Client: How does a small helical binder cover a patch of exposed hydrocarbon while accommodating the charged and polar groups around it? That is the problem on this plasmid stabilization protein from unclassified Ignavibacteria.

The target: MKVELRKSAIKDLEKIHPSIKQRIVLALFSLENFPNVPNLKRLVNFDYAYRMRVGDYRILFDNMDNTIFVARIINRKDSYKKK

The starting binder: EEEESESSSRARMFATLFLLLIRDSGSKKFIKKVIKAAKSRGDNEAFRRLAELLEKFMKASGEDREKIIDQLEKLFSEHSDELKGFLKKILASS

This is the structural model for those sequences.
């Protein structure tokens, strides 16, 4: 499974504290095994099809044509802003 | 910016993520761990080069760091599968 980060996800990741950033990067690598990844949830009525949880953060992504497109990496508190 | 081929895109994504980790000032321990592990694979030229560049990066500042980052990016594009597997193991062992 190919994994790509959109520019918005890269910008999100740059702002994240180094202690959690390492865990998030490892999780991003694990998406190559999609759908065999931990803490995965399919979203309904959201801009993105899937969410994967890493600590207090959510990785929001779509799967199209055997490619995972990571759109956002946001703190749990900020996820309530997008329905 | 134009979308690249699938192979180039995967190499760029991996390099981007690694470079984000090493640029962060809180990542010295991670960088030292990578250097030590890369030296244990000293029979492989890609890992020798990785260790050399990271050692220089830790001593460098300003524009010298940016030049080293450019060289790291090239190394990852040339050896992405080997370096990705290696770094995933290091990240998982943290």

Consultant: Every structure and outcome here is computed, with binding judged from predicted complexes rather than measured. Initially, binder M13, F14, L17, L20 and L21 line one helix facing the target, with L91 arriving from the last helix. Binder D24 and K84 form salt bridges with target K21 and E32, respectively. Each round modifies the template, the best design so far.

Client: What happens with L20Q and L91E?

Consultant: Predicted binding is greatly reduced, so the template stays. Binder L20 lay against target L13 and E14, and binder L91 against target Q22, L26 and F29. The variant cannot be placed reliably. Polar groups probably suit these largely greasy contacts poorly, though either change could be responsible.

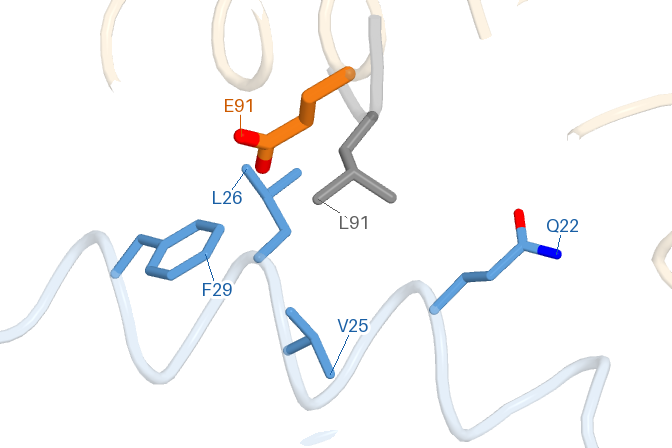
L91E, overlaid on the earlier design's pose near target Q22, V25, L26 and F29, with the old side chain gray, the new orange and target residues blue. Throughout, dashed lines are the polar contacts of just the one model drawn; the description keeps to bonds found in a majority of the models.

Client: And M13F with L20I?

Consultant: The pair is computed to be favorable and becomes the template. Binder M13 touched target V3 and L5; phenylalanine keeps both and reaches L28 and F29. Binder I20 retains the leucine's partners, target L13 and E14. A broad ring plausibly covers more nonpolar surface, but the two contributions are not separated.

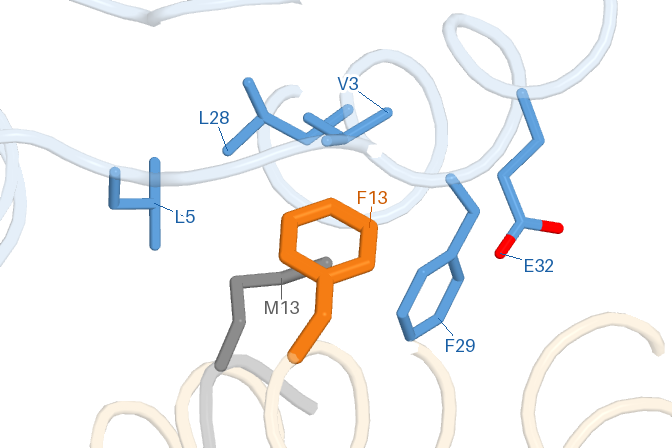
M13F with target V3, L5, L28, F29 and E32.

Client: How about F13Y and L21F?

Consultant: Predicted binding is sharply reduced, and neither is kept. No dependable complex emerges. Tyrosine would bring a hydroxyl toward the nonpolar partners of binder F13, while phenylalanine might crowd the spot where binder L21 meets target K21, Q22 and V25.

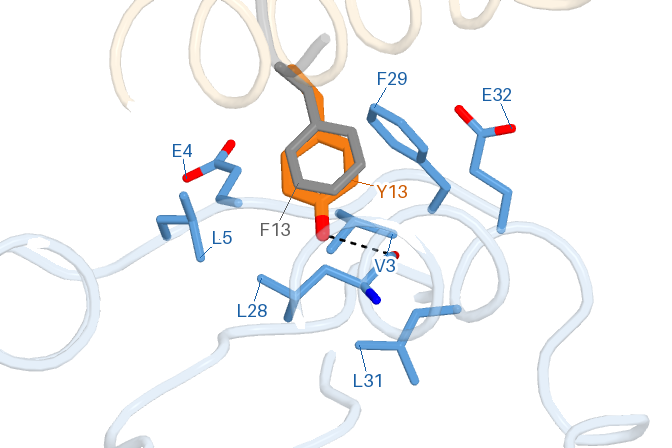
F13Y with target V3, E4, L5, L28, F29, L31 and E32.

Client: What about F13W with F30L?

Consultant: That is computed to be unfavorable, so the template stands. Binder W13 keeps the phenylalanine's partners and adds target E32, but binder L30 only grazes target Q22, where F30 rested. Binder S9 and L91 also lose target K2 and L26, respectively. Greater reach at one position does not guarantee a better interface.

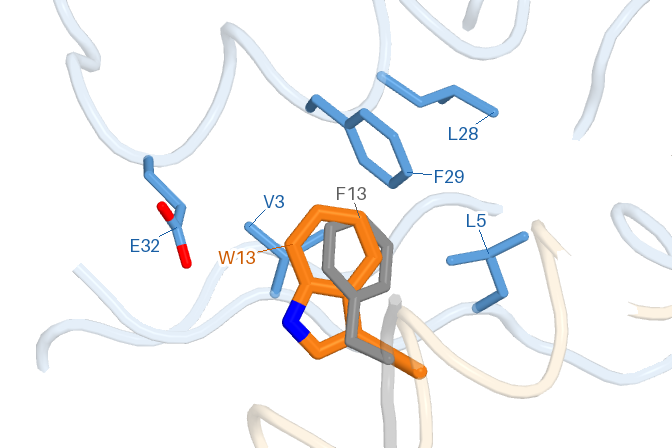
F13W with target V3, L5, L28, F29 and E32.

Client: Next, L17F and S27D?

Consultant: Predicted binding is much reduced, and both are dropped. Binder L17 nestled among target L5, V25, L28 and F29, while binder S27 just brushed target P18. The variant's placement is uncertain. A rigid ring may not fit the leucine's space, although the new charge could also matter.

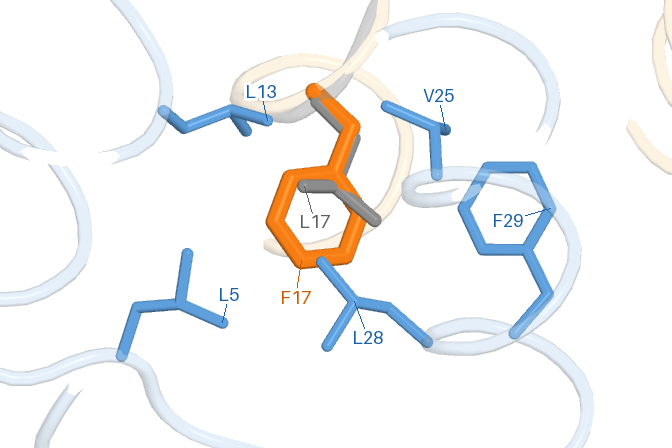
L17F with target L5, L13, V25, L28 and F29.

Client: Suppose L21F comes with K84R?

Consultant: This is computed to be strongly unfavorable and is set aside. Binder F21 keeps target K21 and Q22 but loses V25, and binder F30 loses target Q22. Binder R84 preserves the salt bridge to target E32. Both variants containing L21F fare badly, suggesting a poor fit, but neither tests it alone.

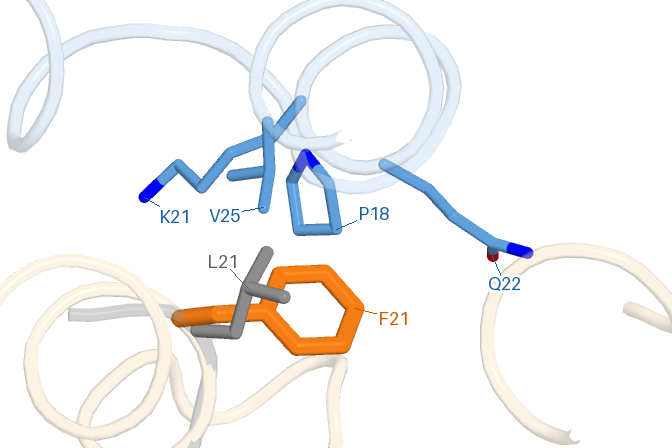
L21F with target P18, K21, Q22 and V25.

Client: What does F30V do by itself?

Consultant: Predicted binding is reduced, so phenylalanine stays. Valine scarcely reaches target Q22. Binder L91 gains a backbone hydrogen bond to that glutamine but loses target L26. Leucine also fell short at binder position 30, so the ring's reach seems useful even against a polar residue.

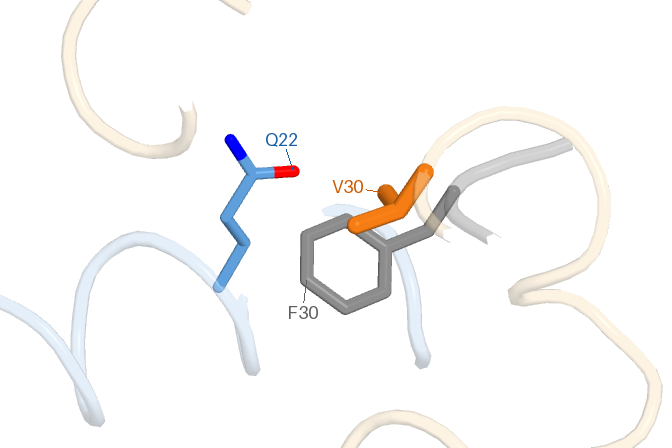
F30V with target Q22.

Client: And T16M with L17Y?

Consultant: The computed effect is very unfavorable, and the template holds. Binder T16 only skimmed target L5 and I10, whereas binder L17 was surrounded by nonpolar target side chains. The variant has no trustworthy placement. Crowding by a second aromatic at position 17 is plausible, but methionine may share the blame.

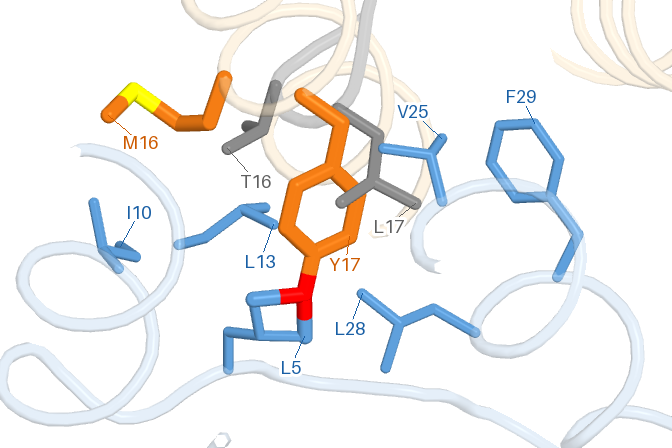
L17Y and T16M with target L5, I10, L13, V25, L28 and F29.

Client: How do K84R and L91R fare together?

Consultant: Predicted binding is heavily reduced, so neither carries forward. Binder R84 again bridges to target E32, but binder R91 keeps only target L26, giving up Q22 and F29. As with glutamate earlier, charge may be a poor substitute for leucine there. Still, K84R appears only in unfavorable pairs and cannot be cleared.

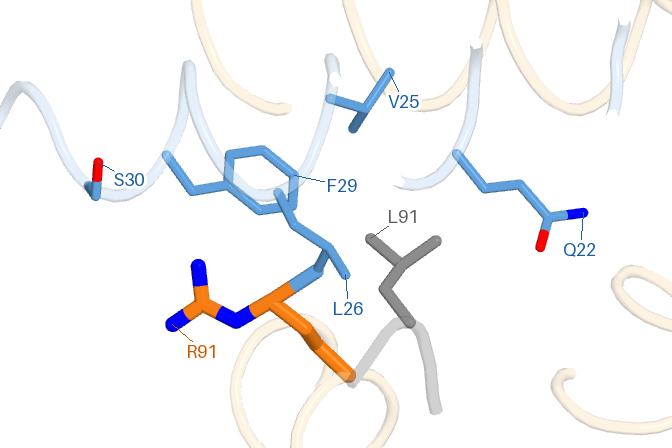
L91R with target Q22, V25, L26, F29 and S30.

Client: What about A92R?

Consultant: Predicted binding is essentially unchanged, and alanine stays. Arginine rests against target L26, which alanine hardly reached. Meanwhile binder K88 loses that same leucine and binder S9 loses target K2, so gains and losses may cancel.

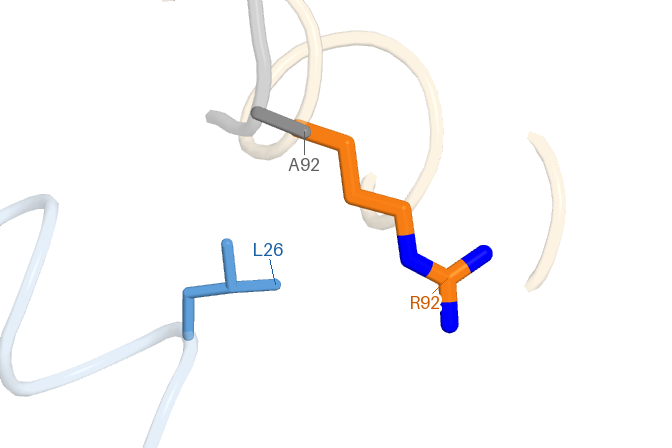
A92R with target L26.

Client: And F14A?

Consultant: Predicted binding is improved, making this the new template. Alanine still touches target F29, as the ring did. Binder K84 and L87 now reach F29 too, and binder F13 adds target E32, although binder K88 loses target L26. Removing bulk apparently lets the neighbors close around the target's ring.

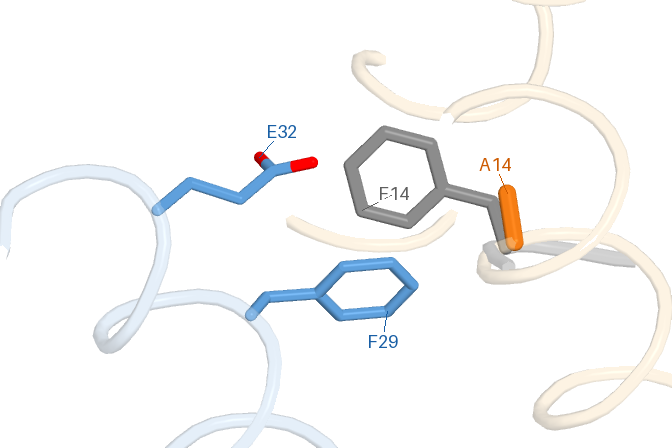
F14A with target F29 and E32.

Client: What follows from F13L?

Consultant: It is computed to be about neutral, and the template keeps F13. Leucine holds target V3, F29 and E32 but loses L5 and L28, and binder L17 also loses target L5. New hydrogen bonds from binder E4 and E6 to target K2 and M1, respectively, may compensate. A ring seems optional in this setting.

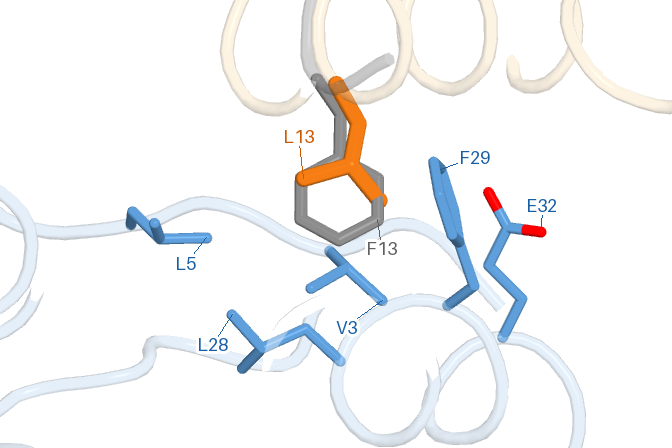
F13L with target V3, L5, L28, F29 and E32.

Client: How about S27N with K32R?

Consultant: Predicted binding is largely unchanged, and neither is adopted. Binder S27 had no steady partner; asparagine touches target P18 and hydrogen-bonds to Q22. Binder position 32 makes no lasting contact either way. An exposed hydrogen bond may gain little because water offers a similar one.

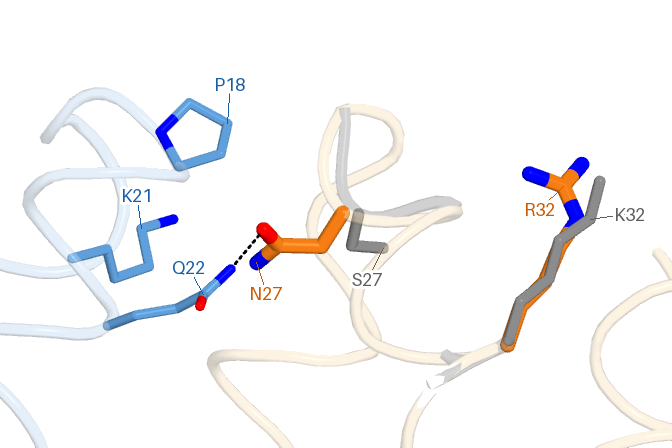
S27N and K32R with target P18, K21 and Q22.

Client: And A15V with F30V?

Consultant: That pair is computed to be highly unfavorable and is discarded. Binder V30 again nearly loses target Q22, and binder L87 leaves target F29. Binder position 15 has no steady target contact before or after. F30V was already unfavorable alone, but the template has changed, so the larger drop cannot simply be assigned to A15V.

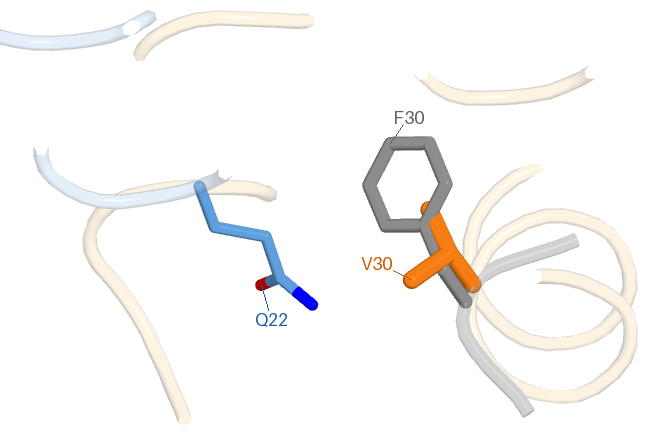
F30V with target Q22.

Client: What does I22A do?

Consultant: Predicted binding is reduced, so isoleucine remains. The contacts do not explain this: neither side chain steadily touches the target, and binder K88 even regains target L26. Isoleucine may support the binder's own fold.

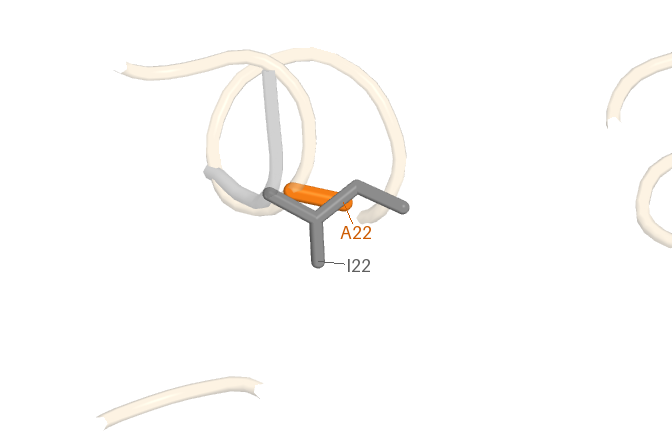
I22A, with no target residue close enough to draw.

Client: And R23K with D64E?

Consultant: Predicted binding is virtually unchanged, and the template is retained. Both changes conserve charge, and neither binder position has a steady target partner before or after.

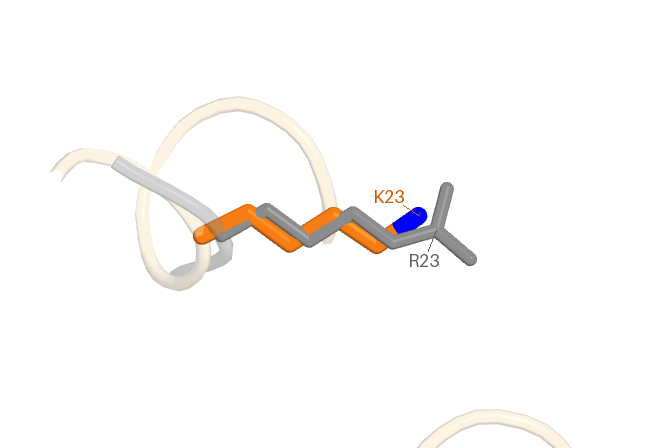
R23K, with no target residue near enough to show.

Client: Which design comes out best overall?

Consultant: The one carrying M13F, L20I and F14A. Its predicted binding is greatly improved over the start, and its interface is modelled with confidence.

Its sequence: EEEESESSSRARFAATLFLILIRDSGSKKFIKKVIKAAKSRGDNEAFRRLAELLEKFMKASGEDREKIIDQLEKLFSEHSDELKGFLKKILASS

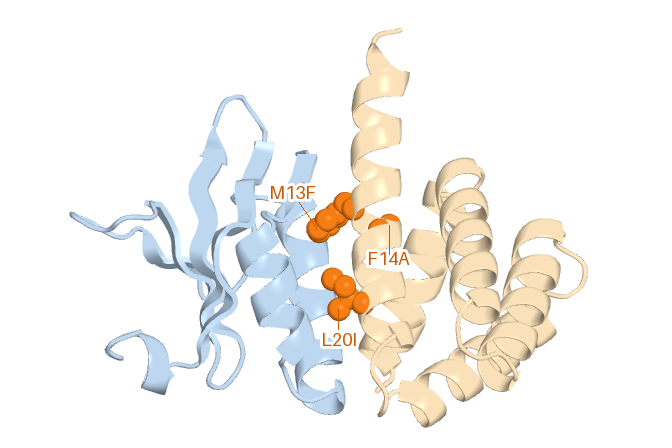
The whole final complex, with the target pale blue, the binder pale orange and side chains that differ from the start as orange spheres.

Client: So what does this target want from a binder?

Consultant: The predictions favor a fitted nonpolar face over target V3, L5, V25, L28 and F29. On the binder, that means phenylalanine or leucine at 13, leucine at 17, 21 and 91, and an aliphatic residue such as isoleucine at 20, against target L13. A small side chain at binder 14 appears to let K84 and L87 gather around target F29. At the edges, they favor keeping binder F30 against target Q22, along with the salt bridges from binder D24 to target K21 and binder K84 to target E32.

They argue against shrinking binder F30 or I22. More tentatively, because these changes came in pairs, avoid aromatics at binder 17 and 21, tyrosine or tryptophan at 13, glutamine at 20 and charge at 91. Extra contacts at the rim bring little predicted benefit.